Engineer: What is the target, and where is the site?

Analyst: It is a phage gp6-like head-tail connector protein, possibly just one domain. The site is a largely helical surface with adjoining loops.

Engineer: The binder is an antibody Fv, numbered sequentially along each chain.
Target: MLDLTRTKSYLQVDFEDDDDFINLLVNASYIYLQNCTGKDFSQINNSLADLFCLALIKECYDNRDLTVAKAGDKLRHVMQSILIQLTYN
Starting design: VH: QVQLVQSGAEVKKPGSSVKVSCKASGYNIALHFMNWVRQAPGQGLEWMGEISALLDSAYYNEKFKAKATITADKSTSTAYMELSSLRSEDTAVYYCARLGFNSPDGFDYWGQGTTVTVSS VL: DIQMTQSPSSLSASVGDRVTITCRASQDISKDLNWYQQKPGKAPKLLIYYANNLQSGVPSRFSGSGSGTDFTFTISSLQPEDIATYFCQQSKRLPWTFGGGTKVEIK

Predicted structure:
């Protein structure tokens, strides 16, 4: 599961003002992934799950929004491919 | 077939820099974190950092944050690591390594290594 | 950072011997531990992931066990081609950290 420091590095955030919001996004992203896959990736380390959650967190952080529906077309296609892999592996 | 091919050996003087390349083939580099691991002569392995080519951003081991710059180019499927202000203690073999999909992940494919020798 | 203490640092054994290497984590890492083999002049090769799962193509004489902080790697019958340095690596929490290695030689 992602931690705050790793996540902030990938968001390119070097200040602390949004830490509570970023932690909310981290938790929400793993819940979303569990709902999509039927698997709880917050209890196991998986780099593809972490990548999916990072991509989702970045999109939500940049838009200040908790929904994946606003992700761009290219990112949505990659994320759907990742979801299929995580679901059926 | 997954393969990681690194650039050739380098001999450098103190104070210079070096950029090591790692060309990936047989998979989509956007789907895996790429990692850099160093091994000084006769020593163990040290993780230096990772990069996501998908997110175009890196995360560093704090020990190497001022020494290394990790980048990736999706269009050429190549990761890079640049080492700055080289010193004799930077003499090592540098590996790129792909993080696998299994849970928990291991480094399932490694480059052949790039020897960097720093001497006056 | 999670420190990985590996022992012994080196050993010498005969062909056919059972070889045991241990790895201790400075904190609970569950089963998030991998084992690598590095032959002289070569890159490391993943042998075992998640403490006890054999990577595809790895001979069955290699095995791993353990959970929490104490882990064991075993070669049931040492072969000449097993001359290498073996490393554990924790995959619980960044930064990823390796044990100091165990150099295995034939008597």
């Amino acid at each position: 599961m992602l931690d705050l420091t790793r996540t902030k590095s990938y968001l390119q955030v070097d200040f602390e003002d949004d830490d509570d919001f970023i932690n909310l996004l981290v938790n929400a992203s793993y819940i979303y992934l569990q709902n999509c896959t039927g698997k709880d990736f917050s209890q196991i380390n998986n780099s593809l799950a972490d990548l999916f959650c990072l991509a989702l967190i970045k999109e939500c952080y940049d838009n200040r929004d908790l929904t994946v529906a606003k992700a761009g077309d290219k990112l949505r296609h990659v994320m759907q491919s990742i979801l299929i892999q995580l679901t059926y592996n | 077939q997954v393969q990681l091919v690194q650039s050739g050996a380098e001999v450098k003087k103190p104070g210079s820099s070096v950029k090591v390349s790692c060309k990936a083939s047989g998979y989509n580099i956007a789907l895996h974190f790429m990692n850099w691991v160093r091994q000084a002569p006769g020593q163990g392995l040290e993780w230096m950092g990772e990069i996501s080519a998908l997110l175009d951003s890196a995360y560093y081991n704090e020990k190497f944050k001022a020494k290394a710059t990790i980048t990736a180019d999706k269009s050429t499927s190549t990761a890079y690591m640049e080492l700055s202000s080289l010193r004799s203690e930077d003499t090592a073999v540098y590996y790129c390594a792909r993080l696998g999909f299994n849970s928990p992940d291991g480094f399932d494919y490694w480059g052949q290594g790039t020897t960097v020798t720093v001497s006056s | 950072d999670i420190q990985m203490t590996q022992s012994p640092s080196s050993l010498s054994a005969s062909v056919g011997d059972r070889v045991t290497i241990t790895c201790r984590a400075s904190q609970d890492i569950s089963k998030d531990l991998n084992w690598y083999q590095q032959k002289p002049g070569k890159a490391p090769k993943l042998l075992i992931y998640y403490a006890n799962n054999l990577q595809s193509g790895v001979p069955s004489r290699f095995s791993g066990s353990g959970s929490g902080t104490d882990f064991t790697f075993t070669i049931s019958s040492l072969q000449p081609e097993d001359i290498a340095t073996y490393f554990c690596q924790q995959s619980k929490r960044l930064p990823w950290t390796f044990g100091g290695g165990t150099k295995v030689e034939i008597k």

Analyst: All structures and outcomes here are computed, so experiments might disagree. Binder residues are labelled heavy-chain or light-chain; unlabelled residues are the target's.

Engineer: Heavy-chain Leu55 in CDR-H2 rests against Tyr10, Leu51, Leu54 and Ala55, while heavy-chain Ser57 touches Tyr10 and hydrogen-bonds to the Ser9 backbone. Should L55W with S57E be avoided?

Analyst: Yes, predicted binding drops sharply, and no reliable pose emerges. Tryptophan may overfill this hydrophobic patch, though the glutamate could also be responsible.

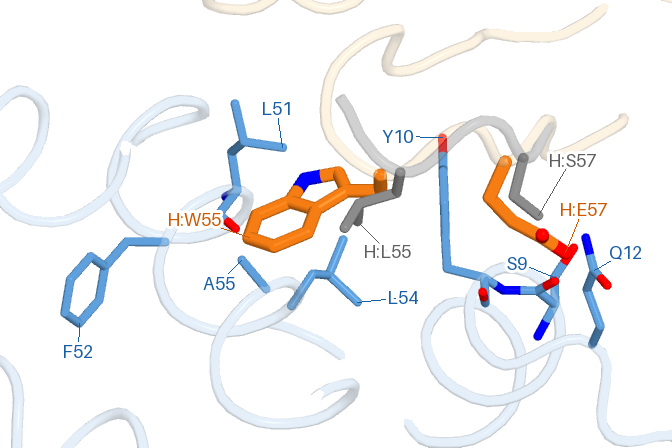
Heavy-chain L55W and S57E overlaid on the earlier pose near Tyr10 and Leu51, with old side chains gray, new ones orange and target residues blue. Each close-up shows one of several predicted models, with close polar atoms joined by dashes; the text goes by what most predictions agree on, which may be fewer bonds.

Engineer: Is heavy-chain S57G alone, at that serine beside Ser9 and Tyr10, a gain or a loss?

Analyst: A predicted gain, so it is kept. Glycine only grazes Tyr10, and heavy-chain Ser52 loses its Tyr10 contact. Contacts don't explain the improvement; perhaps glycine lets the loop settle more comfortably.

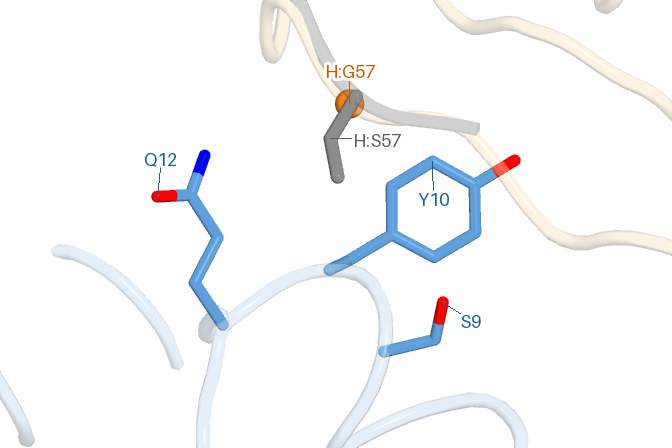
Heavy-chain S57G beside Ser9, Tyr10 and Gln12.

Engineer: The heavy-chain Ala58 backbone hydrogen-bonds to Ser9, and heavy-chain Tyr59 covers Thr5, Arg6, Ser9 and Tyr10. Does A58V with Y59L retain less affinity than the best design so far?

Analyst: Yes, it is predicted to retain less. The Ser9 bond and Thr5 contact disappear, as does a backbone bond from light-chain Lys92 to Asn45. Leucine probably covers the helix less well than a flat ring, but valine may contribute.

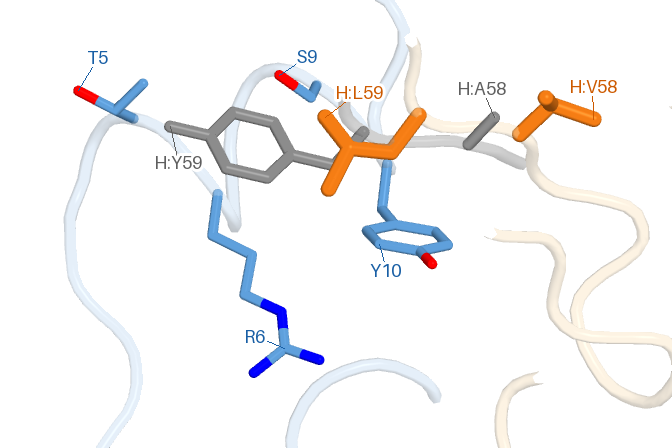
Heavy-chain Y59L and A58V near Thr5, Arg6, Ser9 and Tyr10.

Engineer: Light-chain Asp32 in CDR-L1 hydrogen-bonds to Asn45. Should D32Y be avoided?

Analyst: No, it boosts predicted binding and carries forward. Tyrosine bonds to the Asn45 backbone and lies against that residue. The added packing seemingly outweighs a lost contact between heavy-chain Asp105 and Asn46.

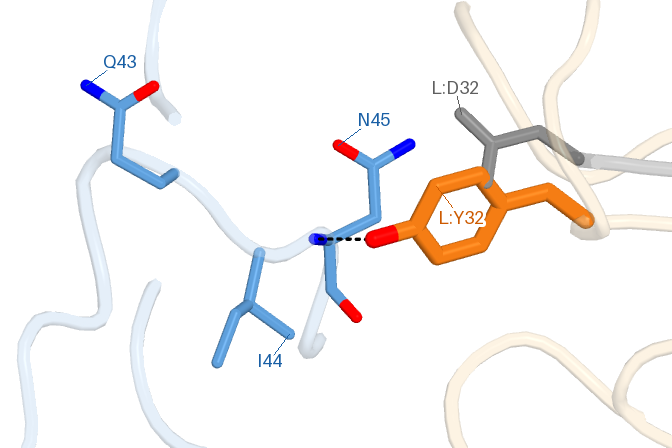
Light-chain D32Y beside Gln43, Ile44 and Asn45.

Engineer: Heavy-chain Glu50 forms a salt bridge with Arg6, and both touches and hydrogen-bonds to Tyr10. Is E50R a gain or a loss?

Analyst: A large predicted loss, with no dependable pose. Reversing the charge likely turns attraction to Arg6 into repulsion.

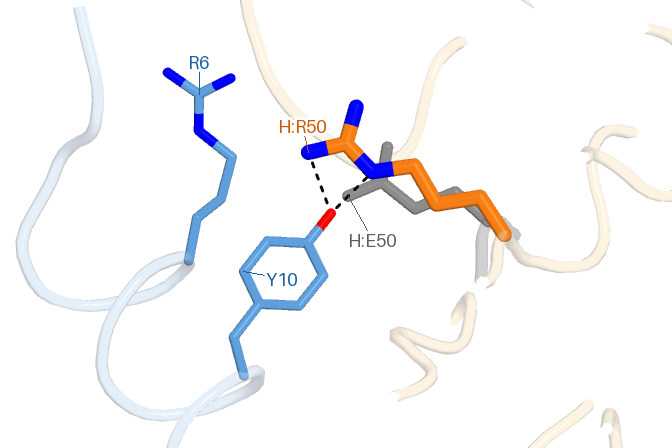
Heavy-chain E50R near Arg6 and Tyr10.

Engineer: Heavy-chain Phe33 in CDR-H1 contacts Tyr10, Ser47, Leu51 and Leu54, sharing much of that patch with heavy-chain Leu55. Does F33L with L55F retain less affinity?

Analyst: Yes, far less in the prediction, and the pose is uncertain. Both remain hydrophobic, which suggests that shape matters here, though neither can be blamed individually.

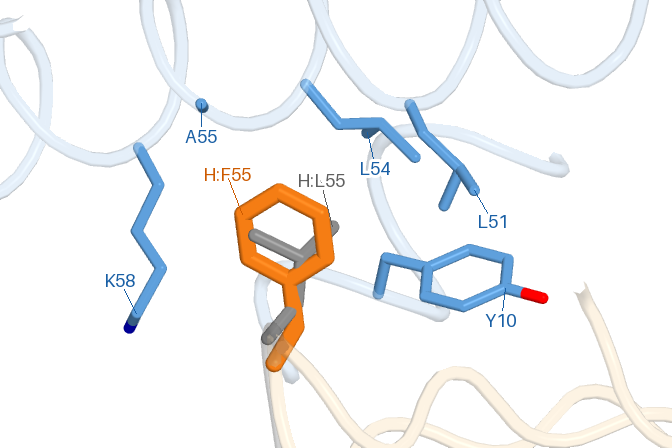
Heavy-chain L55F near Tyr10, Leu51, Leu54 and Ala55.

Engineer: Heavy-chain Gly57 skims Tyr10, and heavy-chain Gly100 in CDR-H3 skims Ser47. Should G57E with G100A be avoided?

Analyst: Yes, modelled binding drops. Yet glutamate touches Tyr10 and hydrogen-bonds to Gln12, while the alanine backbone bonds to Ser47. The contacts don't account for this; losing glycine's flexibility might.

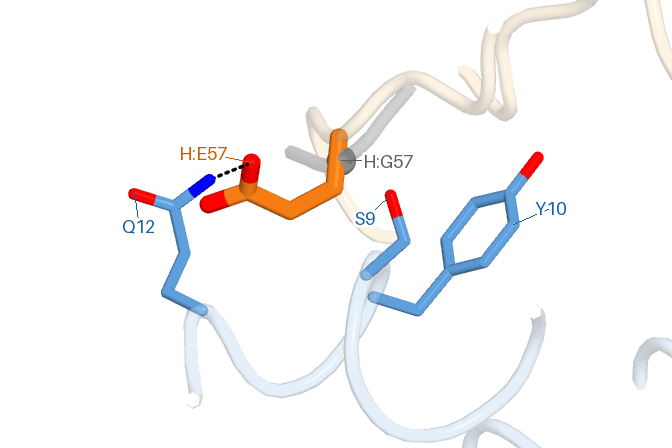
Heavy-chain G57E near Ser9, Tyr10 and Gln12.

Engineer: Heavy-chain Ala58 has its backbone bond to Ser9, and heavy-chain Phe101 leans on Leu48. Is A58S with F101G a gain or a loss?

Analyst: A predicted gain, and both stay. Serine preserves the Ser9 bond, and the glycine backbone bonds to Ser47. Heavy-chain Asn102 gains hydrogen bonds to Asn46 and the Gln85 backbone. Removing the ring may let CDR-H3 reseat, although the two effects aren't separated.

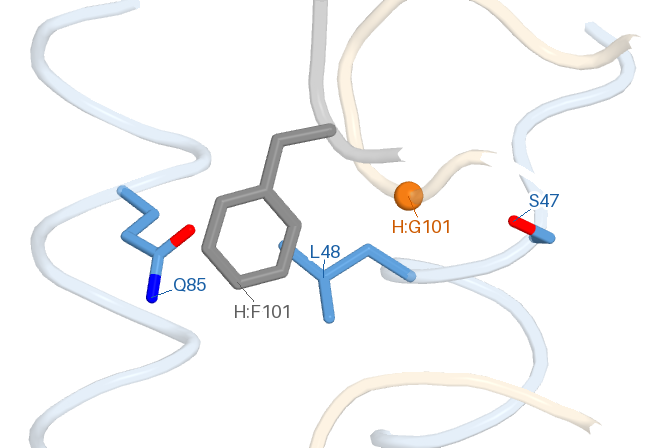
Heavy-chain F101G near Ser47, Leu48 and Gln85.

Engineer: Heavy-chain Phe33 sits against Tyr10, Ser47, Leu51 and Leu54. Does F33Y retain less affinity than the best design so far?

Analyst: Yes, much less is expected. The ring loses Leu54, and the bonds from heavy-chain Gly101 and Asn102 vanish, though heavy-chain Ser103 gains one to Asn46. The hydroxyl probably fits poorly in this snug, largely nonpolar spot and disturbs CDR-H3.

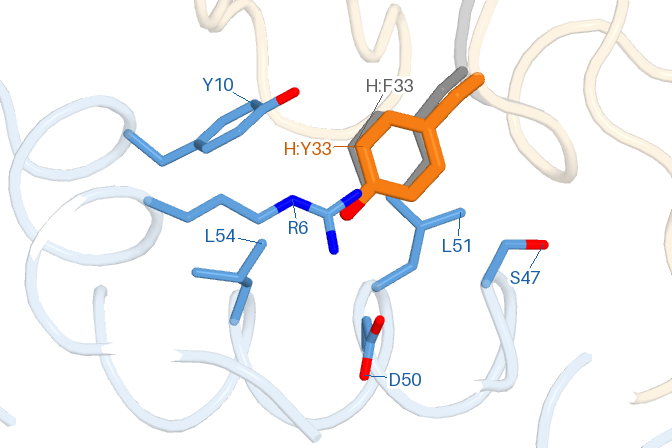
Heavy-chain F33Y near Tyr10, Ser47, Leu51 and Leu54.

Engineer: The heavy-chain Gly100 backbone now bonds to Ser47, and light-chain Leu94 in CDR-L3 touches Arg6. Should heavy-chain G100T with light-chain L94Y be avoided?

Analyst: No, predicted binding improves, and both are adopted. Threonine makes no lasting target contact, while tyrosine lies against Arg6 and adds a hydrogen bond. Aromatic rings suit arginine, so tyrosine is the likelier contributor, though this round doesn't isolate it.

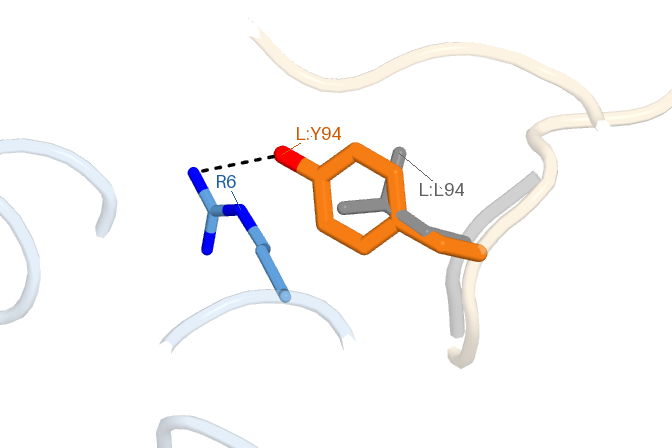
Light-chain L94Y beside Arg6.

Engineer: Heavy-chain Thr100 has no persistent target contact. Is T100H a gain or a loss?

Analyst: Seemingly neither; the prediction is a wash, so threonine stays. Histidine doesn't engage the target either, suggesting this side chain lies outside the interface.

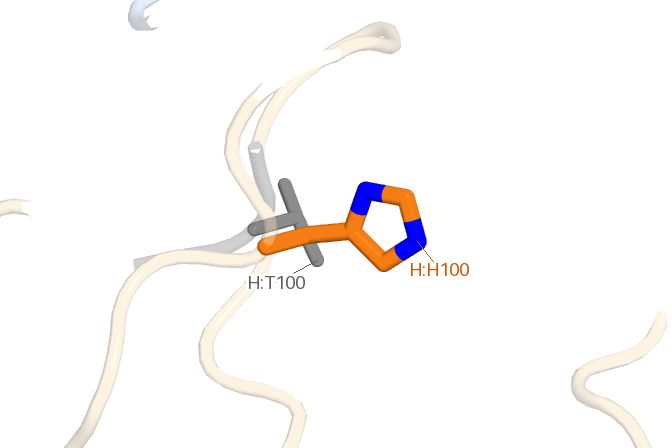
Heavy-chain T100H, with no target residue close enough to draw.

Engineer: Heavy-chain Ser58 bonds to Ser9 through its backbone, and heavy-chain Tyr59 spans Thr5, Arg6, Ser9 and Tyr10. Does S58T with Y59N retain less affinity?

Analyst: Yes, less by prediction. Asparagine hydrogen-bonds to Ser9 but misses Thr5, and threonine loses the backbone bond. As with valine and leucine earlier, a beta-branched residue beside a smaller neighbour seems to fit this helix poorly.

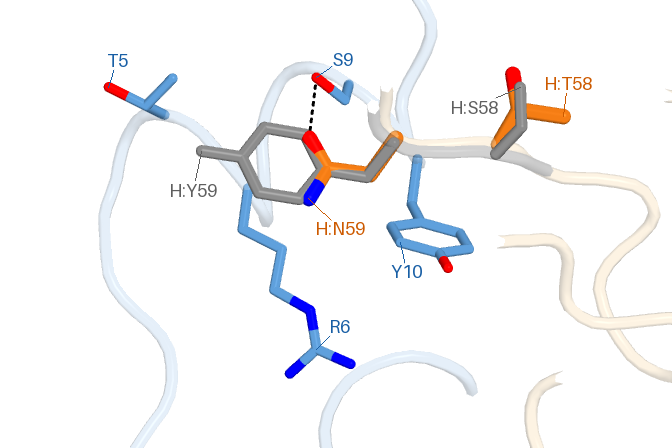
Heavy-chain Y59N and S58T near Thr5, Arg6, Ser9 and Tyr10.

Engineer: Heavy-chain Asp105 hydrogen-bonds to the Ser47 side chain and backbone, and light-chain Tyr94 holds Arg6. Should heavy-chain D105W with light-chain Y94D be avoided?

Analyst: Yes, computed binding falls steeply. The binder shifts: tryptophan meets His77, and the new aspartate pairs with Arg76 but sits near the like-charged Asp73. Heavy-chain Phe33 also loses Ser47. Together, the substitutions apparently undermine the original pose.

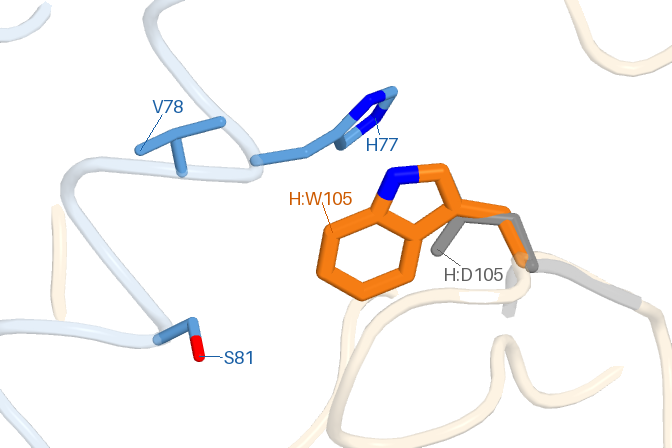
Heavy-chain D105W near His77, Val78 and Ser81, with the old binder overlaid on the new pose.

Engineer: Back at heavy-chain Thr100, which stays clear of the target, is T100N a gain or a loss?

Analyst: Predicted binding is about level, so it isn't kept. A bond to Ser47 appears, but through the backbone, consistent with the side chain mattering little.

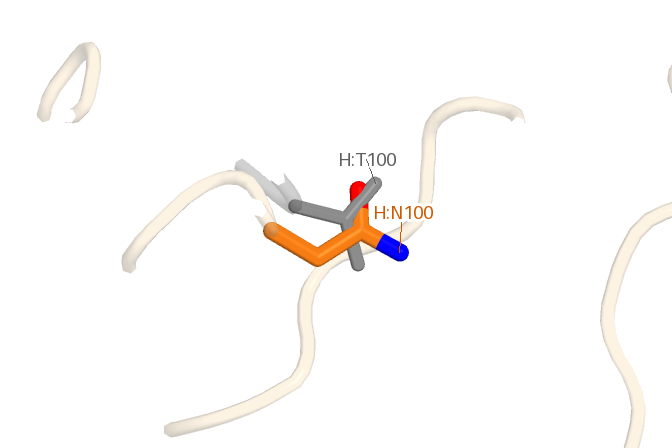
Heavy-chain T100N, with no target residue within drawing range.

Engineer: Heavy-chain Gly57 brushes Tyr10, and heavy-chain Ser103 brushes Asn45 and Asn46. Does G57R with S103T retain less affinity?

Analyst: Yes, it is expected to retain less. Threonine stays at the margin. Arginine touches Tyr10 and bonds to Gln12, but approaches the positive Lys58. Repulsion may contribute, yet glutamate here also accompanied a loss, so giving up glycine could be the shared cost.

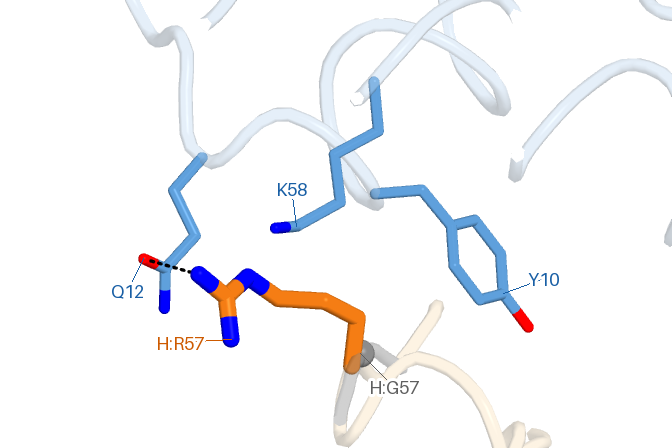
Heavy-chain G57R near Tyr10, Gln12 and Lys58.

Engineer: Heavy-chain Thr100 has no stable contact, while heavy-chain Asp105 grips Ser47. Should T100S with D105G be avoided?

Analyst: Not necessarily; it is neutral in the prediction and isn't adopted. Glycine lets go of Ser47, but the serine backbone bonds to it, and heavy-chain Leu31 reaches Leu48. Either these compensate or the aspartate's bonds contribute little.

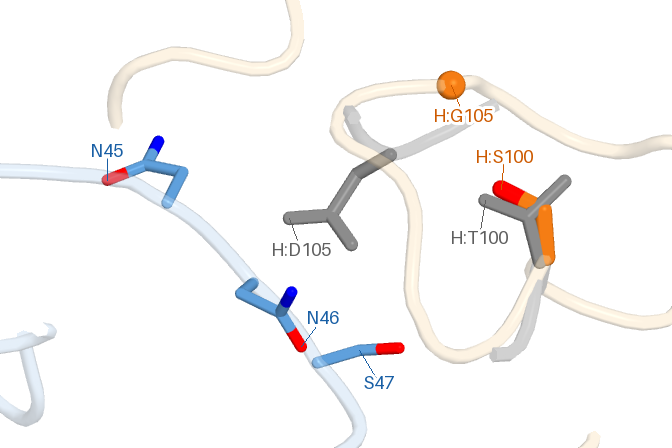
Heavy-chain D105G and T100S near Asn45, Asn46 and Ser47.

Engineer: Heavy-chain Tyr59 lies across Thr5, Arg6, Ser9 and Tyr10, and heavy-chain Ser103 hardly reaches Asn45 and Asn46. Is Y59K with S103A a gain or a loss?

Analyst: A heavy predicted loss. Alanine remains peripheral, while lysine keeps only Arg6 and Ser9. Heavy-chain Ser58 loses its Ser9 bond, and heavy-chain Asp105 loses a Ser47 bond. Losing the ring and placing positive charge beside Arg6 is the likelier cause.

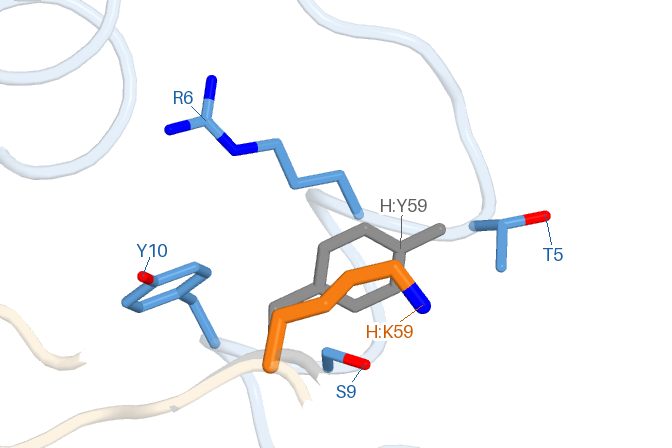
Heavy-chain Y59K near Thr5, Arg6, Ser9 and Tyr10.

Engineer: Which design is best overall?

Analyst: The one carrying heavy-chain S57G, A58S, G100T and F101G with light-chain D32Y and L94Y. It is predicted to bind far better than the start, with a confidently modelled interface.
Final design: VH: QVQLVQSGAEVKKPGSSVKVSCKASGYNIALHFMNWVRQAPGQGLEWMGEISALLDGSYYNEKFKAKATITADKSTSTAYMELSSLRSEDTAVYYCARLTGNSPDGFDYWGQGTTVTVSS VL: DIQMTQSPSSLSASVGDRVTITCRASQDISKYLNWYQQKPGKAPKLLIYYANNLQSGVPSRFSGSGSGTDFTFTISSLQPEDIATYFCQQSKRYPWTFGGGTKVEIK

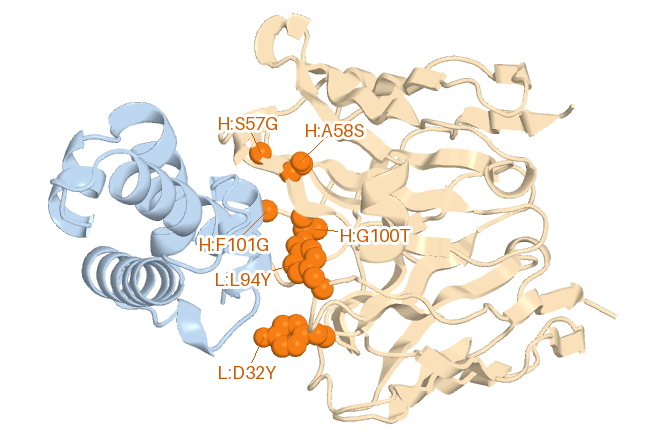
The final complex, with the target pale blue, the binder pale orange and side chains that differ from the start as orange spheres.

Engineer: What does this target want from a binder?

Analyst: The predictions favor a closely fitted hydrophobic centre, with heavy-chain Phe33 and Leu55 against Tyr10 and Leu51. Around Arg6 they favor negative charge at heavy-chain Glu50 and aromatic rings at heavy-chain Tyr59 and, probably, light-chain Tyr94. Light-chain Tyr32 suits Asn45.

They also favor small loop residues: heavy-chain Gly57 and, as a pair, heavy-chain Ser58 and Gly101, with heavy-chain Asn102 bonding to Asn46 and Gln85. Heavy-chain position 100 tolerates several side chains.

They argue against positive charge near Arg6, a hydroxyl on heavy-chain Phe33 and, from paired substitutions only, bulkier rings at heavy-chain 55, long charged residues at heavy-chain 57 and beta-branching at heavy-chain 58. Here, extra hydrogen bonds alone don't ensure better predicted binding.